# Tuning a minibinder against a Lachnospiraceae DUF2383 protein

The target is a DUF2383 domain-containing protein from Lachnospiraceae, or possibly one domain of it: MITSSDRQLLQETYKNSKKGMDTINMLLNKVYDDNLNYDMNLQLQKYREINAKASDRLIESGVMLENSAVDKFKMWSSIQANTIFNTSTKHIADMMIRENSVGMTGIMSTLMESDNATDKSVELANELVTFEDNSIKKLKNYL

The starting design is a 73-residue minibinder: DSKEYEYALFSYYYKTDGNIDEIVKFYRSFPKEGQKSVLSSLKKQYKDYFSGKESDDKDFRKELKRLIKRMED

The site is mostly helical. It centers on a target stretch running from Lys72 through Phe73 and Trp76 to the loop residues Ile84 and Phe85, with Asn25, Met26 and Asn29 nearby. The binder faces it with helices 1, 3 and 4.

All structures and binding outcomes here are computed predictions, and none has been measured. Each step mutates the working design, the best binder so far, and the result is compared with it.

## Step 1: Tyr7Asp/Phe10Trp

In binder helix 1, Tyr7 rests on target Ala81 and Phe85, while Phe10 spans Trp76, Ser77, Gln80, Ala81 and Ile84. The double mutant ranks lower and is dropped. Asp7 keeps only Phe85, and Trp10 only Gln80 and Ala81. Lost hydrophobic packing is the likely cost, though either mutation could be responsible.

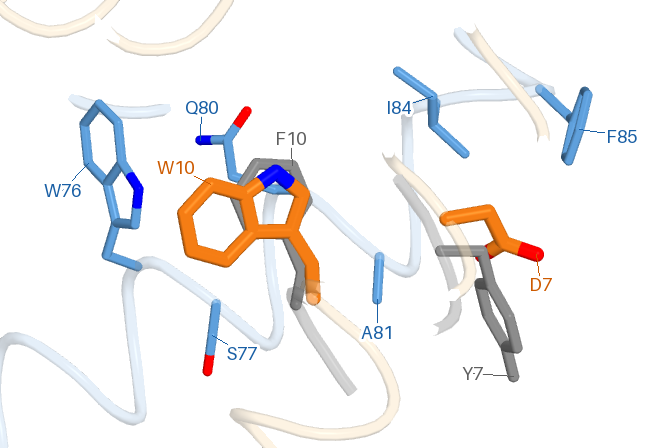
Tyr7Asp/Phe10Trp near target Trp76, Ala81 and Phe85, with old side chains gray, new ones orange and target residues blue. Here and below, any dashes link polar atoms that lie close in one sampled model; the text goes by what most predictions agree on, which may be fewer bonds.

## Step 2: Tyr13Leu/Gly52Lys

Tyr13, in helix 1, lies against target Phe73 and Ser77; the loop residue Gly52 has no steady partner. Predicted binding is improved, and this becomes the working design. Leu13 stays on Phe73, Lys52 grazes Asn29, and binder Gln45 gains a hydrogen bond to target Lys30. That bond may help, but the credit cannot be split between the mutations.

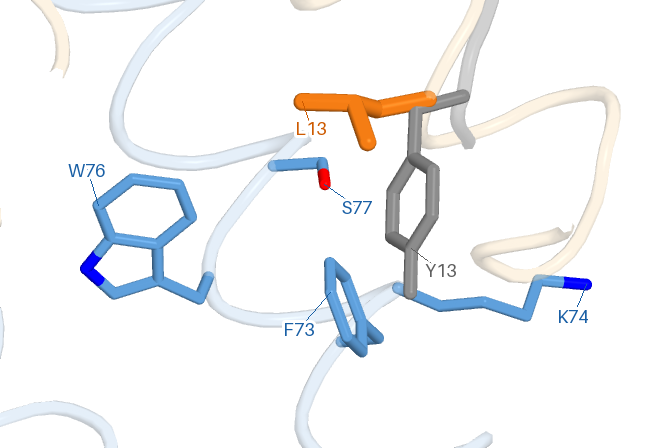
Tyr13Leu beside target Phe73 and Ser77.

## Step 3: Tyr49Arg

Tyr49, in helix 3, covers target Asn25 and Met26. Computed binding goes down sharply, so tyrosine stays. Arginine gives up that packing and brings a positive charge close to target Lys72, and the Gln45 bond to Lys30 disappears. Lost packing and repulsion probably add up.

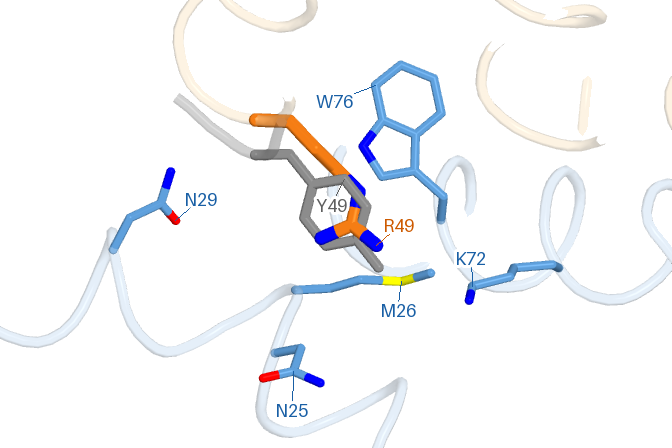
Tyr49Arg with target Asn25, Met26 and Lys72.

## Step 4: Phe10Leu/Asp48Phe

Phe10 touches target Trp76, Gln80, Ala81 and Ile84, while Asp48 in helix 3 only brushes Asn29. Predicted binding is essentially unchanged, and neither mutation is kept. Leu10 retains the ring's partners and adds Ser77, and Phe48 settles on Leu28 and Asn29. Losing the bond from binder Gln45 to target Lys30 may offset the gains.

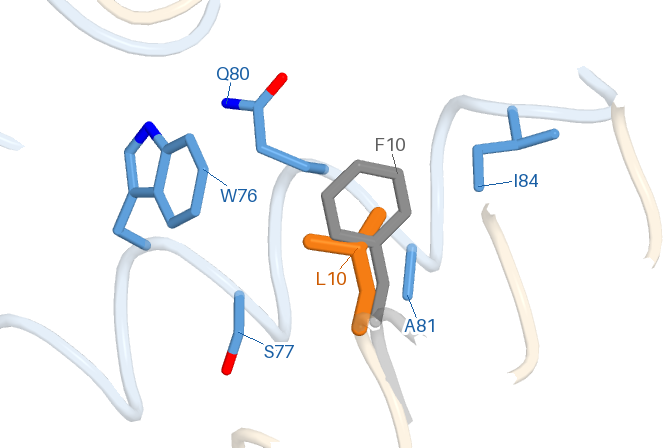
Phe10Leu against target Trp76, Gln80, Ala81 and Ile84.

## Step 5: Tyr49Val

A small hydrophobic side chain replaces the ring that lies on target Asn25 and Met26. The modelled interaction gets weaker, and valine is discarded. It makes no lasting contact, and binder Gln45 lets go of Lys30 and Trp76. Valine seems too short to bridge the gap.

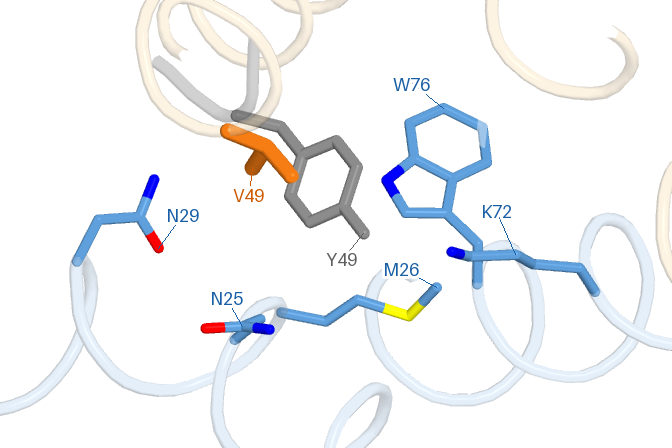
Tyr49Val near target Asn25 and Met26.

## Step 6: Lys3Arg/Tyr49Lys

Lys3, early in helix 1, leans on target Ile84 and Phe85, and Tyr49 on Asn25 and Met26. The pair is predicted to be harmful and is set aside. Arg3 keeps both partners, but Lys49 only skims Asn25 and Asn29, making the missing ring the likelier cause.

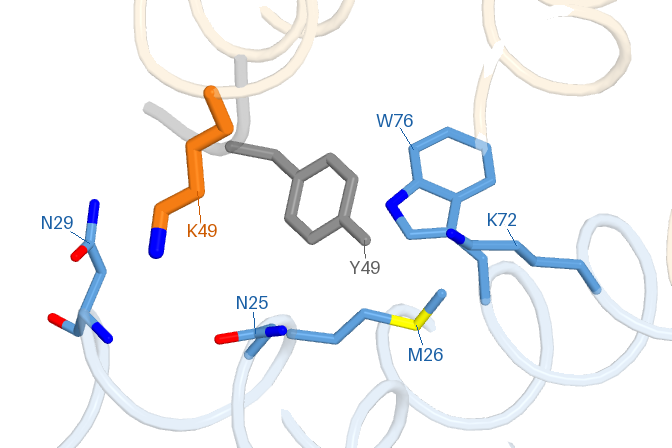
Tyr49Lys with target Asn25, Met26 and Asn29.

## Step 7: Leu64Lys

Leu64, in helix 4, nestles against target Phe73 and Trp76. This variant ranks far lower and is rejected. The complex cannot be modelled reliably, so there are no new contacts to read. Burying a charge against aromatic rings is a plausible explanation.

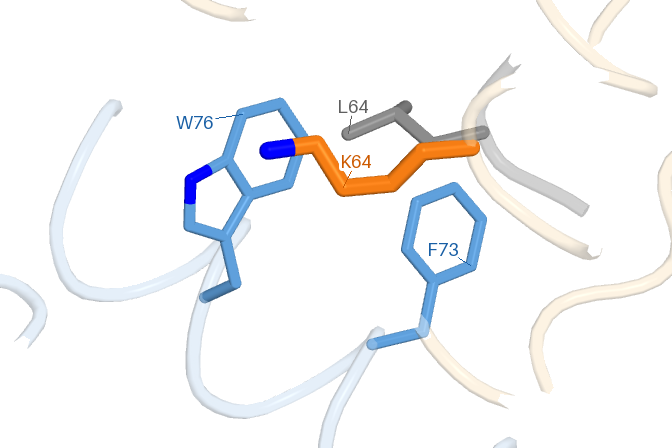
Leu64Lys at target Phe73 and Trp76.

## Step 8: Leu64Val

The same leucine on target Phe73 and Trp76 now becomes a smaller hydrophobic residue. The swap is predicted to be harmless but brings no clear gain, so leucine remains. Valine still reaches both rings, suggesting that nonpolar character matters more here than exact size.

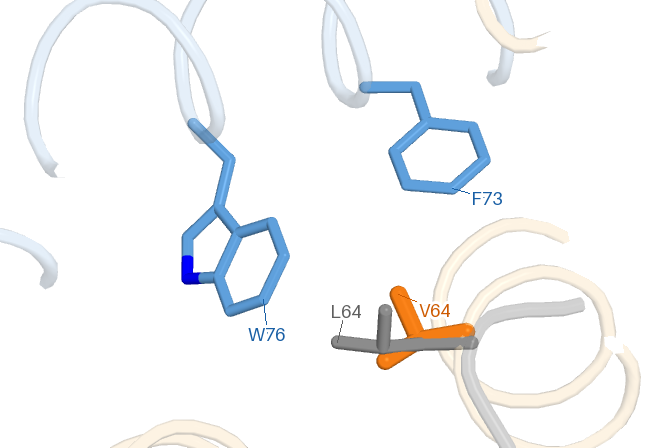
Leu64Val beside target Phe73 and Trp76.

## Step 9: Asp17Ile/Tyr49Pro

The loop residue Asp17 touches target Val70 and forms a salt bridge with Lys74; Tyr49 sits on Asn25 and Met26. Predicted binding is greatly reduced, and both mutations are dropped. Ile17 hardly meets Val70 or Lys74, Pro49 has no stable contact, and binder Leu13 leaves Phe73. Proline may also distort helix 3, though this step cannot separate the effects of the two mutations.

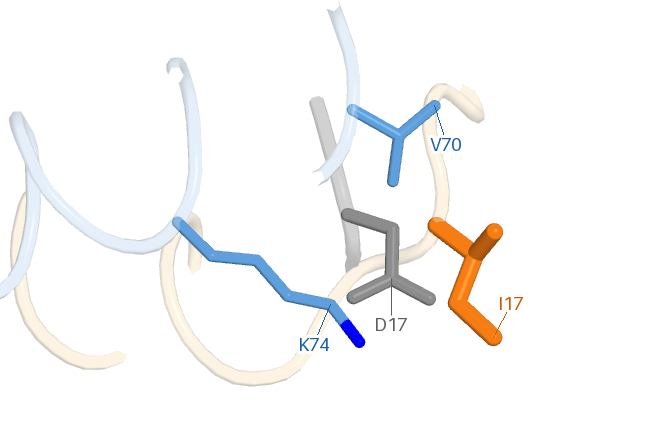
Asp17Ile next to target Val70 and Lys74.

## Step 10: Tyr49His/Glu54Ile

A smaller ring replaces Tyr49 over target Asn25 and Met26, and isoleucine replaces Glu54, a loop residue with no regular partner. Computed binding goes down, so the working design stands. His49 holds only Met26, while Ile54 picks up Asn25. Histidine may cover too little surface, although losing the glutamate could also matter.

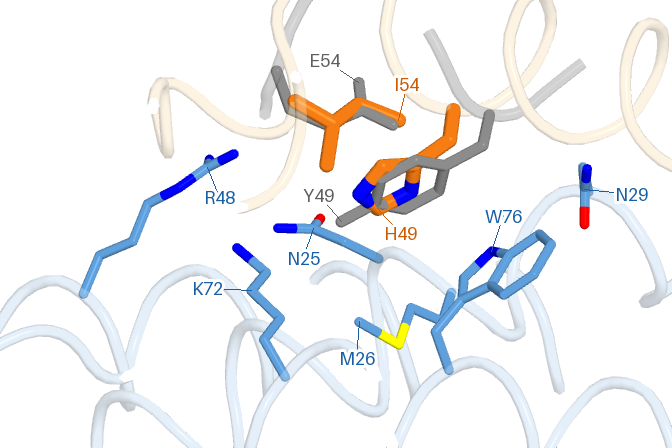
Tyr49His/Glu54Ile with target Asn25, Met26 and Arg48.

## Step 11: Tyr7Phe

This mutation removes the hydroxyl from the ring resting on target Ala81 and Phe85. The variant ranks about level and is not adopted. Phenylalanine keeps both contacts, so the ring apparently does the work.

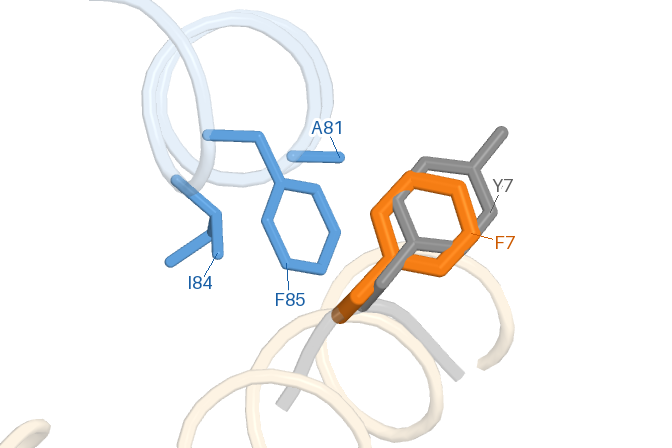
Tyr7Phe against target Ala81 and Phe85.

## Step 12: Glu63Ala

Glu63, in helix 4, lies alongside target Phe73. The modelled interaction is about as strong as before, and glutamate is retained. Even alanine touches Phe73, which suggests that the acidic tip contributes little.

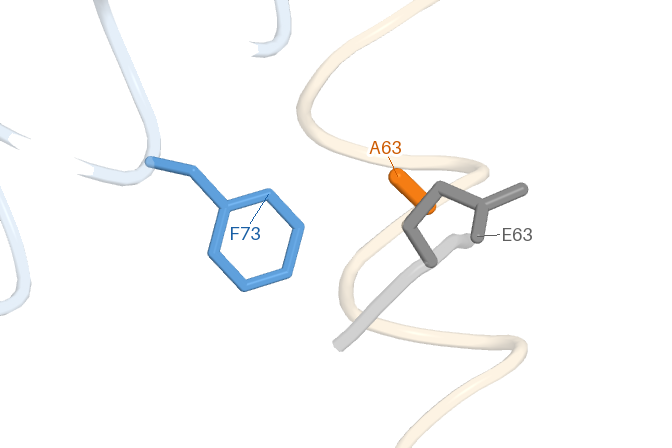
Glu63Ala beside target Phe73.

## Step 13: Tyr49Asp/Glu63Tyr

Here the ring on target Asn25 and Met26 becomes an acid, and the acid beside Phe73 becomes a ring. The combination ranks lower and goes no further. Tyr63 still meets Phe73, but Asp49 merely grazes Asn29. Position 49 is again the likelier cause, with negative charge apparently no substitute for packing.

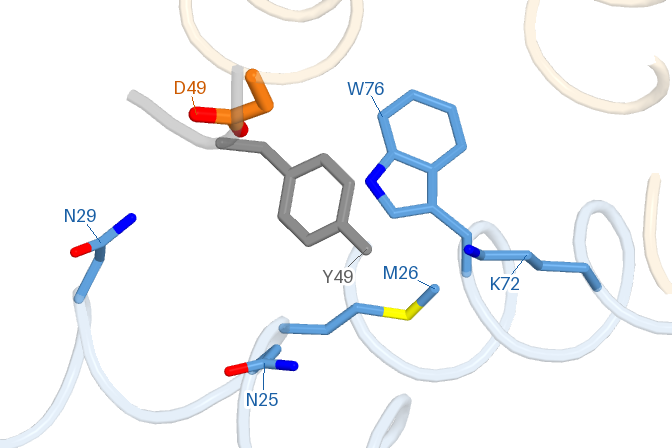
Tyr49Asp near target Asn25, Met26 and Asn29.

## Step 14: Leu42Arg

Leu42, in helix 3, presses on target Trp76. The mutation is predicted to be very harmful, so leucine stays. Arginine makes only glancing contact with Trp76 and Gln80, and nearby binder Gln45 loses Lys30, Trp76 and Gln80. The long, charged side chain probably disrupts the fit around the tryptophan.

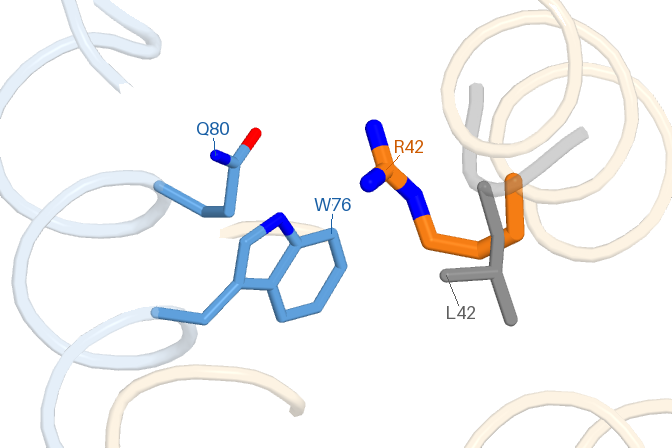
Leu42Arg with target Trp76 and Gln80.

## Step 15: Glu63Lys/Leu64Ile

Both helix 4 residues touch target Phe73, and Leu64 also touches Trp76. Computed binding holds roughly steady, and the pair is not carried forward. Lys63 and Ile64 preserve those contacts, consistent with position 63 being indifferent to charge and position 64 accepting various aliphatic shapes.

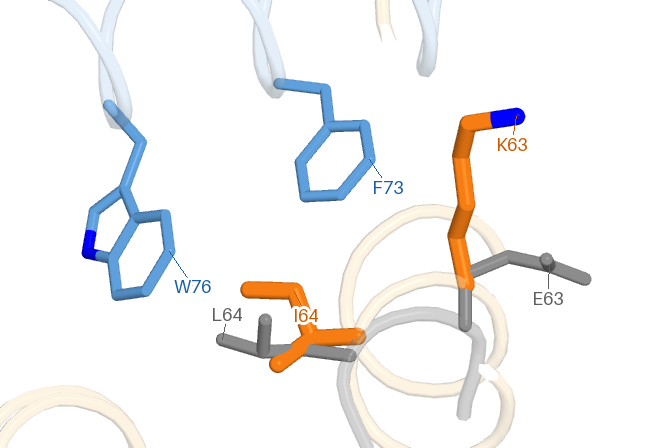
Glu63Lys/Leu64Ile at target Phe73 and Trp76.

## Step 16: Asp17Gly

This mutation removes the side chain that touches target Val70 and pairs with Lys74. The modelled interaction gets stronger, and the mutant becomes the working design. Gly17 only brushes Val70, Phe73 and Lys74, but elsewhere binder Tyr49 reaches Trp76 and Glu54 forms a salt bridge with target Arg48. Glycine may let the loop relax and the binder seat better, though the local contacts do not explain the gain.

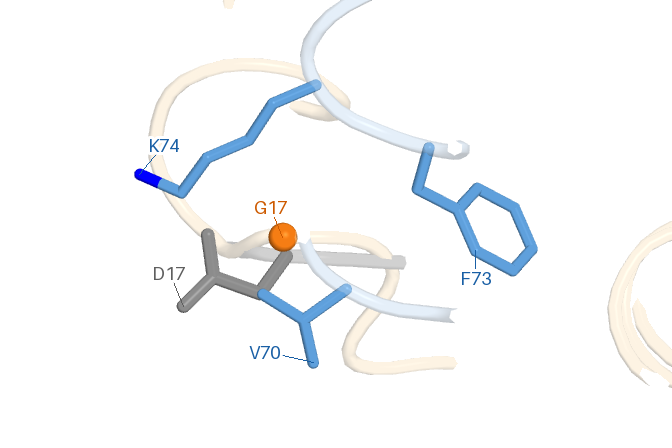
Asp17Gly near target Val70, Phe73 and Lys74.

## The final design

The best design carries Tyr13Leu/Asp17Gly/Gly52Lys, ranks far higher than the start and has a confidently predicted interface: DSKEYEYALFSYLYKTGGNIDEIVKFYRSFPKEGQKSVLSSLKKQYKDYFSKKESDDKDFRKELKRLIKRMED

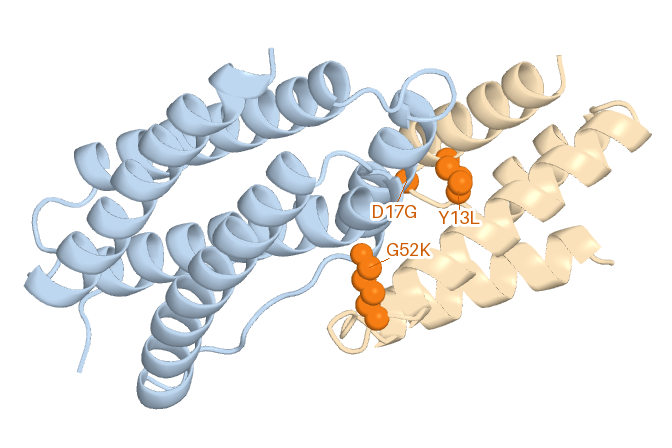
The final complex, with the target pale blue, the binder pale orange and side chains that differ from the start as orange spheres.

## What this target wants

The predictions favor hydrophobic cover for target Phe73 and Trp76, supplied by binder Leu13, Leu42, Phe60 and Leu64. Position 64 accepts leucine, valine or isoleucine. Along helix 1, Tyr7 and Phe10 extend the cover to target Ala81, Ile84 and Phe85. Phenylalanine serves equally at 7, and leucine appears tolerable at 10.

Binder position 49 favors tyrosine, which in the final model packs against target Asn25, Met26 and Trp76 and hydrogen-bonds to Lys72. Every variant replacing it ranks lower, although several carry a second mutation.

Polar contacts complete the modelled interface: binder Gln45 with target Lys30, Lys52 with the Asn25 backbone, Glu54 with Asn25 and Arg48, and Asp57 with Lys72. Position 63 is permissive, and position 17 favors glycine over aspartate despite the lost salt bridge.

Above all, the predictions argue against a positive charge at binder positions 42, 49 or 64, and against giving up the tyrosine ring at 49.